Q: How does a binder grip a site made mostly of a helix end and loops, where acidic side chains and backbone groups offer much of the chemistry? The target is an alpha/beta-hydrolase from Sistotremastrum, and the binder is a 117-residue nanobody.

Target: MTTTNKTLAGPIGNCCIQGFKHEGTPVGQKIHIGGMDTYISYPPNWSSDGPKKIIFAFPDVFGTFYVNNDLVLDHFAFLGFLVIAPDYFQGDSVTKYVVSEVGTDVVTKPGFDLNTWVAPHIKFAKQAVPIWIKAVRAEFDAPGTQWATIGYCFGAPFVLDLLAEDDAVVAGAFAHPAFLDEDHFRNIKKPLYMAVPDVDELYPAESRHITEEILTKKGHKYVSQIFGAVRHGFSTKANLAVPYERWVKEECARGFEGWLNQFFAT

Starting nanobody: QLQLVESGGGLVQAGGSLRLSCTASGSTRGMGWFRQGPGKEREFVASIGYSGIITYYVDSVKGRFTISRDNAKNTLYLQMNSLKSEDTAVYYCAARPLDSTSNDDHWGKGTRVTVSS

Computed backbone of the complex, before any changes:
């Protein structure tokens, strides 16, 4: 029997840079580890409770050191997780090229081409992330430590790679994914939470149905959370002035928290 | 199978010092010390990353205990100064093998520390 490997979540598109910039002051720190600058956010009790629960977080195309993404990671840190995320864009995220972040009316610098921009970054990230994971594990892993993973858009493949290949990761979640094929879902061994909009040109309903058929046939532990009337990027770039969009962003984070806590040992 | 052997426990007067050692049969990622006092659950004491730069201590031992490691000897240390009666416990070494992605902790059999007043 011949198996195809159809693309289920497409490459980066304009929907990935649309949305709203948020306000706030991130509370995490910048470190350098495993060949990359890295955002780390500590839970309130880290030093007094010892190493416990650590999240590998894989950001969208805005990367770490961007207020929206860092605030999301700080939220998980406040919930009791140590959160660590690589700058796999090496200081060259889309933040350098996006002039205006107001809904669908994104303005970019003259000559910027998203498809040209992403090609070297996805190549680098694929090579660099496994090395970074190993380095982070060597320094932050301790007896009793448990690991999980979350990812957004561009970051979704790295979530699934960990769920397929890494025995220490107990569960993972992604939101509004990019760059996935059928094999990403065929190969995972660990529980998966998916938070997606009802309409997404990168991950259309047909792809959701194929994903769910693959996971159901495997007997896999998963959740498919579908939010109506929101866009790709709802978890990181929501219009917080719109109560429904704020609720969806918060409910996505709550879903991730509940999922990870279900699989962390108590 | 990674094997861990603790040594250096004993009886000591309050205010005194002890140095615990733990020799591993192979290379390890993070290593740590845990302790279990009479009638209590095992609790975290200190941990150290592979390079020795990243360390953590429970608040009750900060400033008194120092964790260190010598990777050439596969050995973990705990220098315990200004000992108090509440430090009385069996001290356990724990580690994870360097070449494993598993969450399985490996434990030594423990070494007893008794602090008399």
């Amino acid at each position: 029997m011949t198996t195809t490997n159809k693309t289920l979540a497409g490459p980066i598109g304009n929907c990935c840079i649309q949305g709203f910039k948020h306000e706030g002051t991130p509370v995490g720190q910048k470190i350098h580890i495993g060949g990359m600058d890295t955002y780390i956010s500590y839970p309130p009790n880290w030093s007094s409770d010892g190493p416990k629960k650590i999240i590998f977080a894989f950001p969208d195309v805005f990367g770490t050191f961007y207020v929206n993404n860092d605030l999301v990671l700080d939220h998980f840190a406040f919930l009791g997780f140590l959160v660590i995320a690589p700058d796999y864009f090496q200081g060259d995220s889309v933040t350098k090229y996006v002039v205006s972040e107001v809904g669908t009316d994104v303005v970019t610098k003259p000559g910027f081409d998203l498809n040209t921009w992403v090609a070297p970054h996805i190549k680098f990230a694929k090579q660099a992330v496994p090395i970074w994971i190993k380095a982070v594990r060597a320094e932050f892993d301790a007896p009793g430590t448990q690991w999980a993973t979350i990812g957004y858009c561009f970051g979704a493949p790295f979530v699934l790679d960990l769920l397929a290949e890494d025995d220490a990761v107990v569960a993972g979640a992604f939101a509004h994914p990019a760059f996935l094929d059928e094999d990403h879902f065929r190969n995972i061994k660990k529980p998966l939470y998916m938070a997606v909009p009802d309409v997404d040109e990168l991950y259309p309903a047909e792809s959701r149905h194929i994903t769910e058929e693959i996971l159901t046939k495997k007997g896999h532990k998963y959740v498919s959370q579908i939010f109506g009337a929101v866009r790709h990027g709802f978890s990181t770039k929501a219009n917080l002035a719109v109560p429904y969009e704020r609720w969806v962003k918060e409910e996505c984070a709550r879903g991730f928290e509940g999922w990870l806590n279900q699989f962390f040992a108590t | 199978q990674l094997q861990l052997v603790e040594s250096g426990g004993g009886l000591v007067q309050a205010g005194g010092s002890l140095r615990l050692s733990c020799t591993a049969s192979g290379s390890t990622r993070g290593m740590g010390w845990f302790r279990q006092g009479p009638g209590k659950e095992r609790e975290f004491v200190a941990s150290i990353g592979y390079s020795g730069i990243i360390t953590y201590y429970v608040d009750s031992v900060k400033g008194r205990f120092t964790i260190s490691r010598d990777n050439a000897k596969n050995t973990l240390y705990l220098q315990m100064n200004s000992l108090k009666s509440e430090d009385t416990a069996v001290y356990y070494c724990a580690a994870r093998p360097l070449d494993s992605t598993s969450n399985d902790d490996h434990w030594g059999k423990g070494t007893r520390v008794t602090v008399s007043s």

A: Polar groups give up water when buried, so they need well-placed partners. All structures and binding effects here are model predictions, with no assay behind them. Numbering runs sequentially along each chain, without an antibody scheme.

Initially, binder Arg29 and Arg96 form salt bridges with target Asp141, while binder Phe34, Ala94 and Asp105 surround target Pro143. Each variant is compared with its parent, the best design so far.

Q: Would you expect D105Y to loosen the binder's hold?

A: Yes, the predicted hold is far looser. Binder Asp105 rests against target Pro143 and hydrogen-bonds to the Gly144 backbone. With tyrosine, no reliable pose emerges. The ring may be too large for that spot, and Asp105 stays.

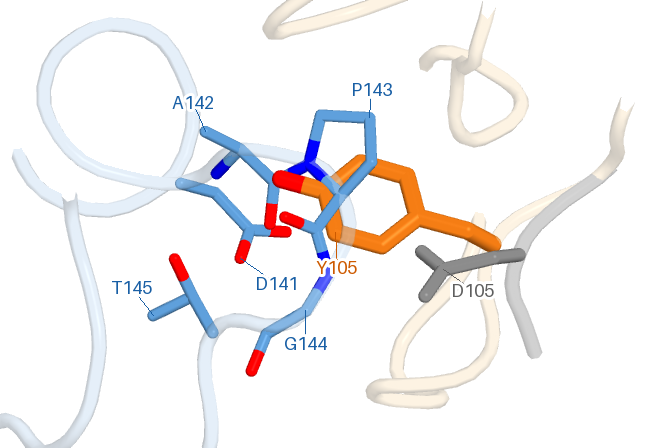
D105Y overlaid on the parent's pose near target Pro143 and Gly144, with the old side chain gray, the new one orange and target residues blue. Only one of the repeated predictions is pictured each time, with dashes for its possible hydrogen bonds; the text counts only contacts that most of the models share.

Q: Is the N103Y variant worth pursuing for binding?

A: No, it is predicted to bind worse. Binder Asn103 touches target Ala168 and bonds to its backbone. Tyrosine reaches further, bonding to the backbones of target Trp147, Ala168 and Val169, but binder Thr101 loses its backbone bond to Ala168. That loss may outweigh the wider contact.

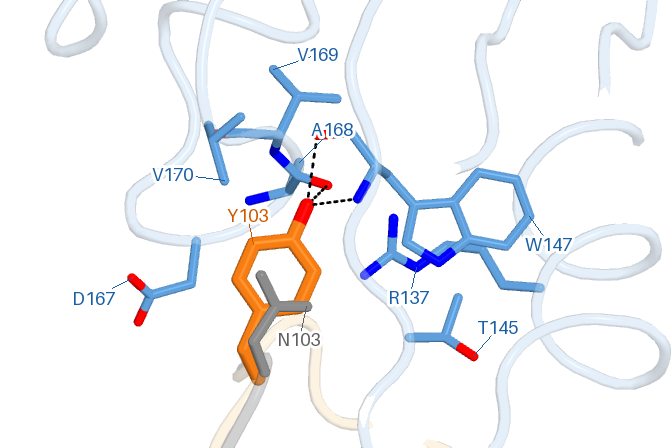
N103Y beside target Trp147, Ala168 and Val169.

Q: Is G30Y likely to gain or lose affinity?

A: Likely neither; predicted affinity holds, and the parent stays. Binder Gly30 makes a backbone-to-backbone hydrogen bond with target Asp141. Tyrosine trades it for packing along Asp141, Ala142 and Pro143. Elsewhere, binder Phe44 and Ser47 meet target Pro143, while binder Tyr56 leaves target Trp46. Gains and losses may cancel.

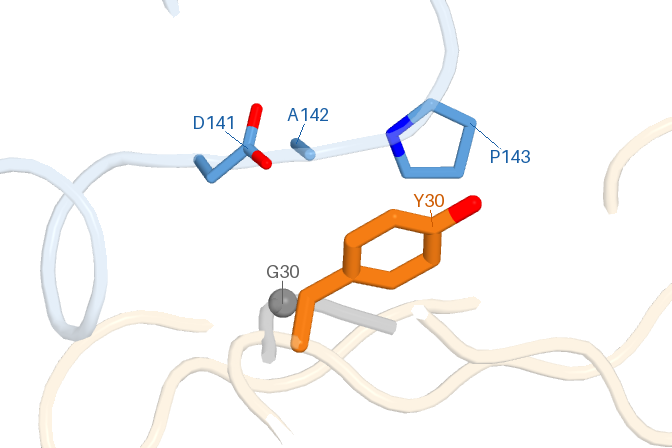
G30Y beside target Asp141, Ala142 and Pro143.

Q: Does G30W outperform the parent at binding?

A: No, it is predicted to underperform badly. Where binder Gly30 bonds to the target's Asp141 backbone, tryptophan leaves the complex without a trustworthy arrangement. Since tyrosine is tolerated in this parent, the larger double ring may exceed the available room.

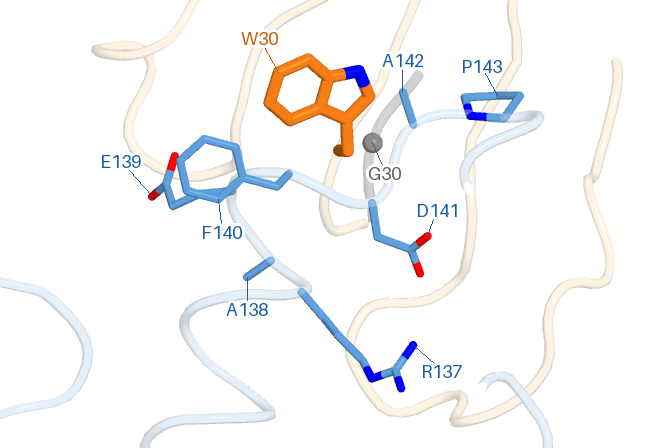
G30W with target residues Arg137 through Pro143.

Q: Is Y56E likely to make the binder stickier?

A: Yes, it is predicted to be stickier, and it becomes the parent. Binder Tyr56 hydrogen-bonds to target Trp46 and lies against Trp46 and Pro51. Glutamate keeps both Trp46 interactions and adds a salt bridge to target Lys52, a plausible source of the gain.

Other contacts shift too. Binder Thr101 and Asn103 lose their hydrogen bonds to target Ala168, Asn103 bonds to target Arg137 instead, and binder Arg96 comes close to that same positive residue.

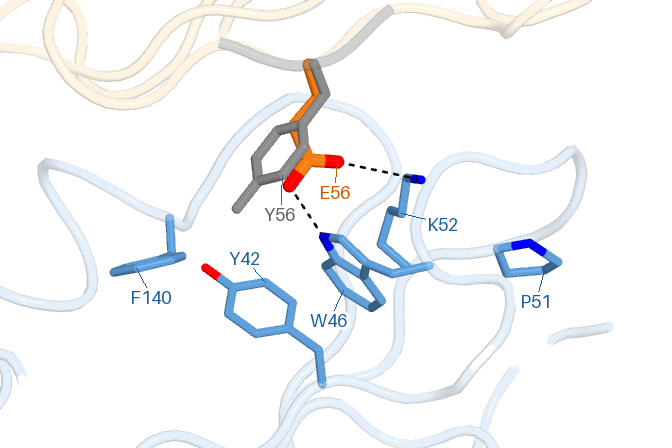
Y56E among target Trp46, Pro51 and Lys52.

Q: Does the binder mutation S47L strengthen or weaken the complex?

A: It weakens the modelled complex. Binder Ser47 only grazes target Ala142, whereas leucine sits against it. Binder Tyr50 and Arg96 also gain contacts, while Asn103 loses its bond to target Arg137. These changes do not clearly explain the decline, and serine stays.

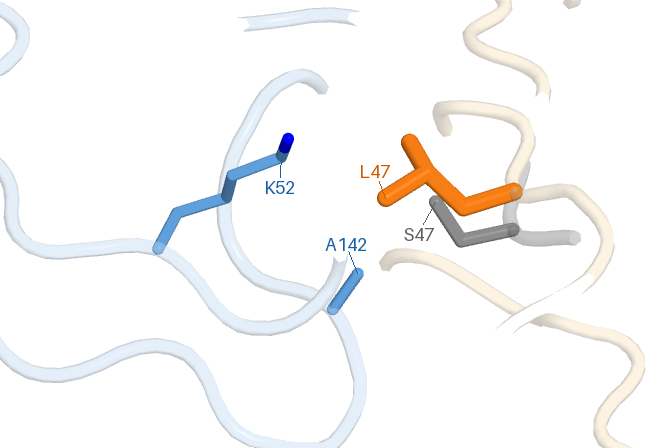
S47L near target Lys52 and Ala142.

Q: Would you expect R29V to loosen the hold?

A: Yes, the computed hold loosens greatly. Binder Arg29 lies along target Arg137, Ala138 and Asp141, pairing its charge with Asp141. Valine still touches Ala138 and Asp141 but cannot form the salt bridge. That probably costs more than is recovered by escaping Arg137's like charge and restoring the hydrogen bonds to target Ala168.

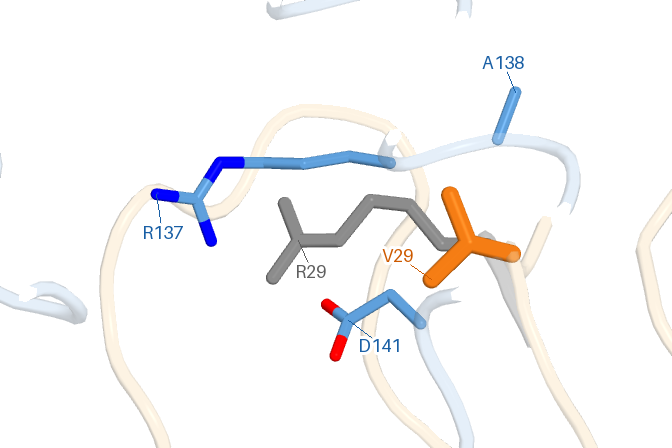
R29V beside target Arg137, Ala138 and Asp141.

Q: Is the D105W variant worth pursuing?

A: No, predicted binding is far worse. Binder Asp105's contacts with target Pro143 and Gly144 give way to a complex too uncertain to interpret. As with tyrosine, a large aromatic seems a poor substitute for a short hydrogen-bond acceptor.

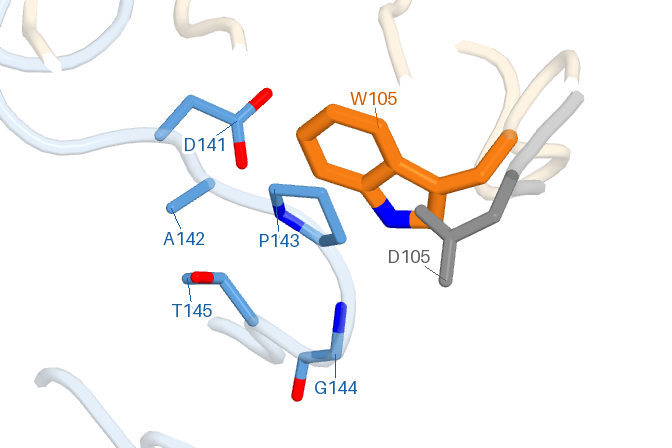
D105W with target residues Asp141 through Thr145.

Q: Is R29K likely to gain or lose affinity?

A: It is predicted to gain, and it joins Y56E in the parent. Binder Lys29 keeps arginine's contacts, including the salt bridge to target Asp141 and the proximity to Arg137.

The differences lie elsewhere: binder Thr101 and Asn103 regain their bonds to target Ala168, and binder Arg96 and Asn103 disengage from target Arg137. Valine brings similar shifts, so lysine's advantage may be that it allows them while keeping the charge pair.

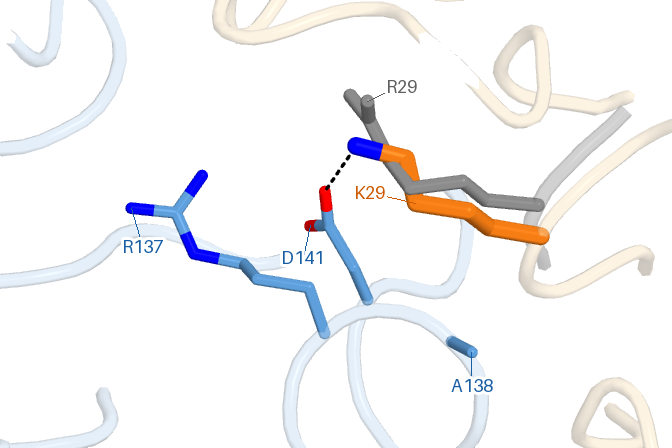
R29K beside target Arg137, Ala138 and Asp141.

Q: Does D105P outperform this parent?

A: No, it falls far behind in predicted binding, with no dependable pose. Proline's side chain cannot reproduce binder Asp105's hydrogen bond to target Gly144, and it constrains the backbone. Because proline is small, loss of the aspartate may explain the results here better than bulk alone.

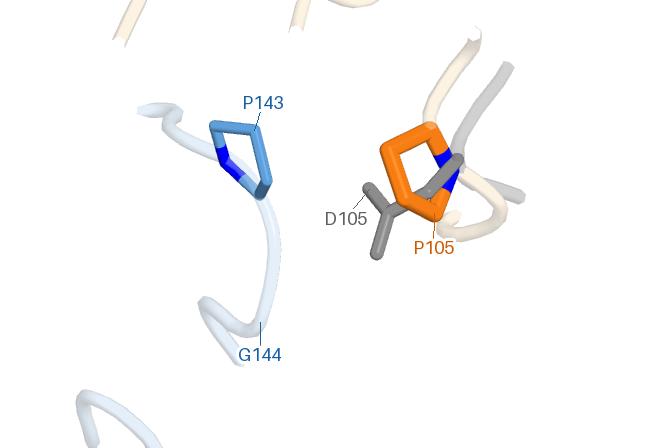
D105P beside target Pro143 and Gly144.

Q: Is G32I likely to make the binder stickier?

A: No, it is expected to be less sticky. Binder Gly32 just brushes target Pro143. Isoleucine presses on Ala142 and Pro143, but binder Phe34 loses its own contact with that proline. The branched side chain seems to displace useful packing.

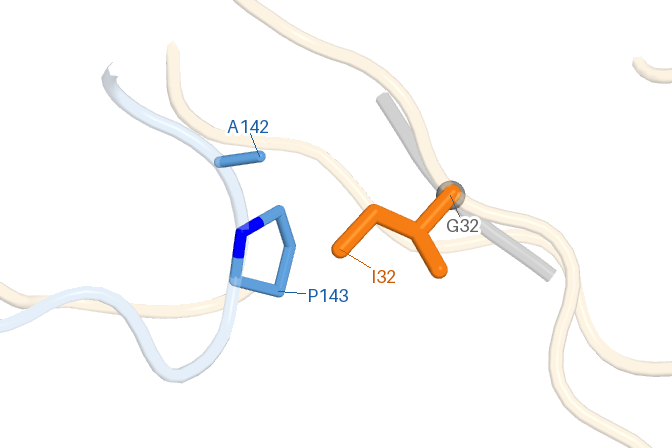
G32I beside target Ala142 and Pro143.

Q: Does G49M strengthen or weaken the complex?

A: It sharply weakens the predicted complex. Binder Gly49 hardly reaches target Ala138 and Glu139, while methionine lies against Glu139, Phe140 and Ala142. However, binder Tyr50 loses its backbone bond to target Ala138, and binder Lys29 leaves target Arg137. The added bulk may wedge the binder away from the helix.

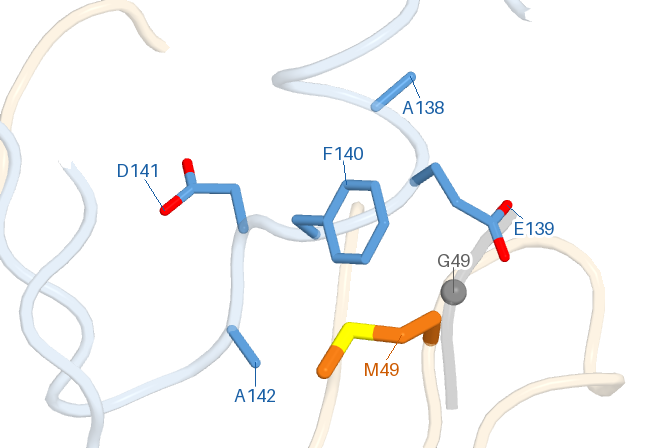
G49M with target residues Ala138 through Ala142.

Q: Would you expect K29N to loosen the hold?

A: Yes, by a wide margin in the prediction, and the binder cannot be placed with confidence. Asparagine is polar, but it lacks the reach and charge that binder Lys29 brings to target Asp141. Together with valine, this suggests that position 29 needs a positive side chain.

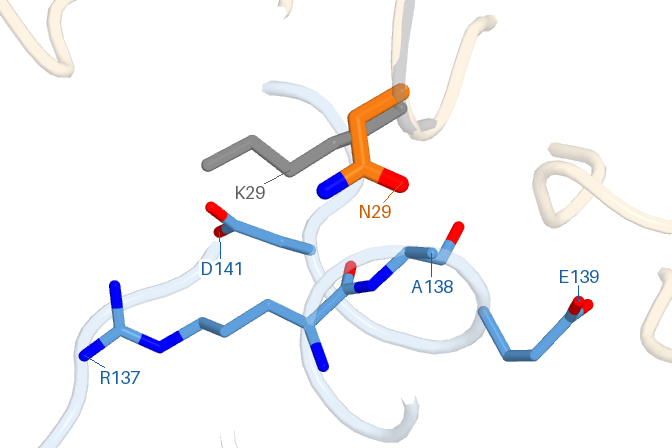
K29N overlaid on the parent's pose near target Arg137, Ala138 and Asp141.

Q: Is the G30R variant worth pursuing?

A: Yes, it is predicted to bind better and is carried forward. Binder Gly30's backbone bond to target Asp141 gives way to one between Arg30 and target Ala138. The arginine also bonds to the Glu139 backbone and lies along Glu139, Phe140 and Ala142. Binder Ile54 gains contact with target Glu139, while binder Lys62 loses its bond to target Ser47.

A helix's C-terminal end exposes carbonyl oxygens, which may suit a flexible, positive hydrogen-bond donor better than an aromatic ring.

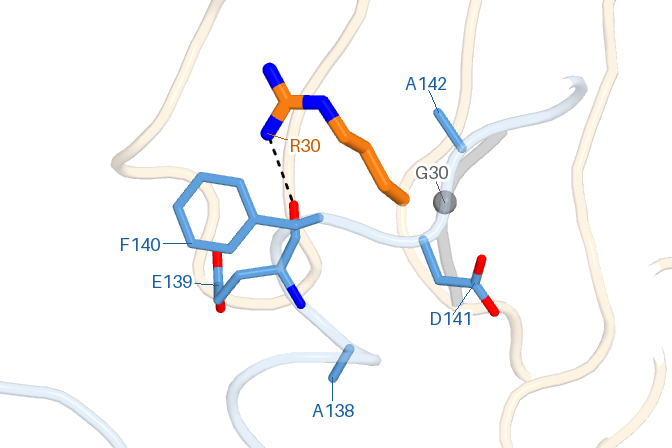
G30R with target Ala138, Glu139, Phe140 and Ala142.

Q: Is R96G likely to gain or lose affinity?

A: It is predicted to lose a great deal. Binder Arg96 forms a salt bridge with target Asp141, bonds to the Thr145 backbone and touches both residues. Glycine removes the whole side chain, and no convincing pose remains, suggesting that this arginine anchors the binder to the target loop.

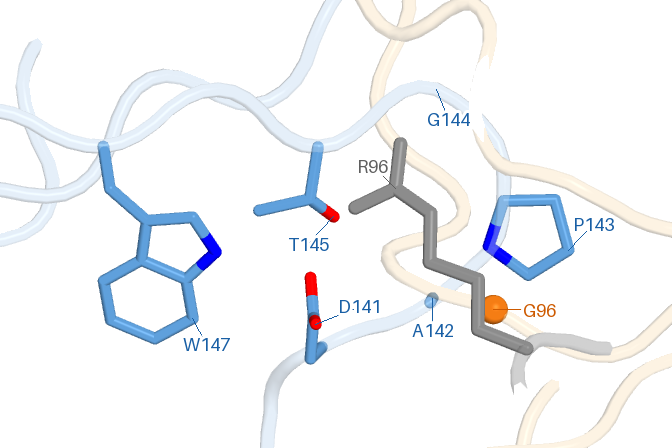
R96G overlaid on the parent's pose near target Asp141 and Thr145.

Q: Does R30Y outperform the parent?

A: No, its computed binding is far poorer. Binder Arg30's bonds to target Ala138 and Glu139 give way to an unsettled complex. Tyrosine is neutral against glycine in the starting design, but here it replaces a useful arginine and sits alongside binder Lys29 and Glu56. Tolerance for it apparently depends on the surrounding sequence.

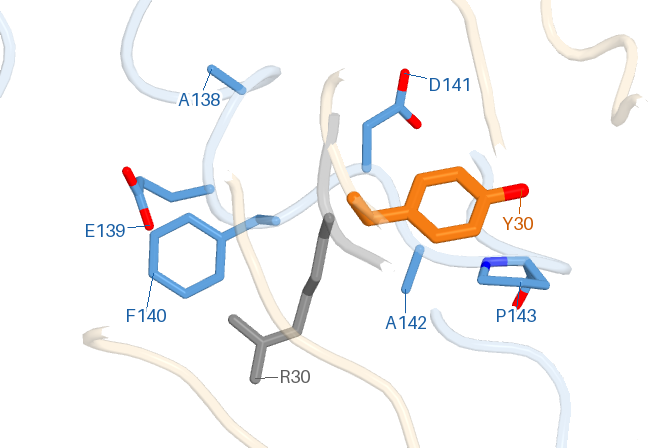
R30Y with target residues Ala138 through Pro143.

Q: Is R96Y likely to make the binder stickier?

A: No, it is modelled as far less sticky, without a credible pose. Tyrosine offers bulk and a hydroxyl, but cannot replace binder Arg96's salt bridge to target Asp141. With glycine also faring poorly, charge and reach probably matter more than filling the space.

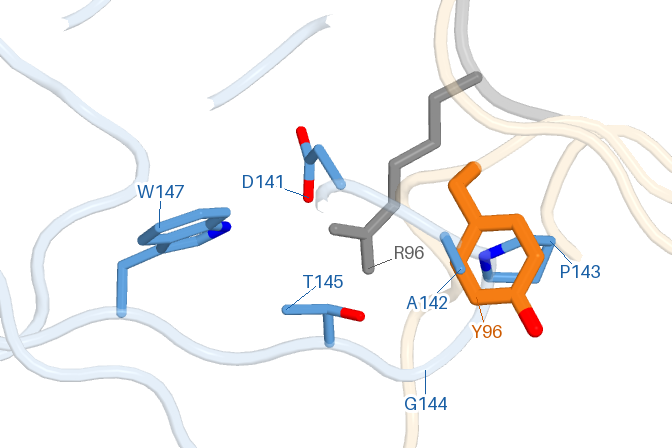
R96Y near target Asp141, Thr145 and Trp147.

Q: Which design comes out best overall?

A: The one carrying R29K, G30R and Y56E. It is predicted to bind far better than the start, with a confidently modelled interface.

Final nanobody: QLQLVESGGGLVQAGGSLRLSCTASGSTKRMGWFRQGPGKEREFVASIGYSGIITEYVDSVKGRFTISRDNAKNTLYLQMNSLKSEDTAVYYCAARPLDSTSNDDHWGKGTRVTVSS

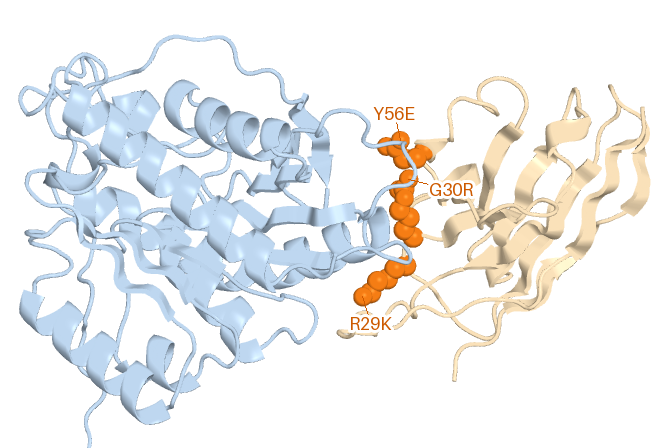
The final complex, with the target pale blue, the binder pale orange and the side chains changed by R29K, G30R and Y56E as orange spheres.

Q: What does this target want from a binder?

A: The predictions favor positive side chains around the target's helix end and the loop after it. Binder Lys29 and Arg96 pair with target Asp141, while binder Arg30 bonds to the backbone of Ala138 and Glu139. They also favor aspartate at binder position 105, bonding to target Gly144 and enclosing Pro143 with binder Phe34 and Ala94.

Around that core, binder Tyr50, Ser51 and Ile54 hold the helix, and Thr101 and Asn103 bond to target Ala168. Glutamate is favored over tyrosine at binder position 56, beside target Trp46, although its salt bridge to Lys52 is absent from the final model.

The predictions argue against neutral replacements at binder positions 29 and 96, aromatics or proline at 105, aromatics in place of Arg30 or Asn103, and larger hydrophobic residues at 32, 47 and 49. Extra packing alone brings no predicted gain here; the favored mutations all supply or preserve charge pairs and hydrogen bonds.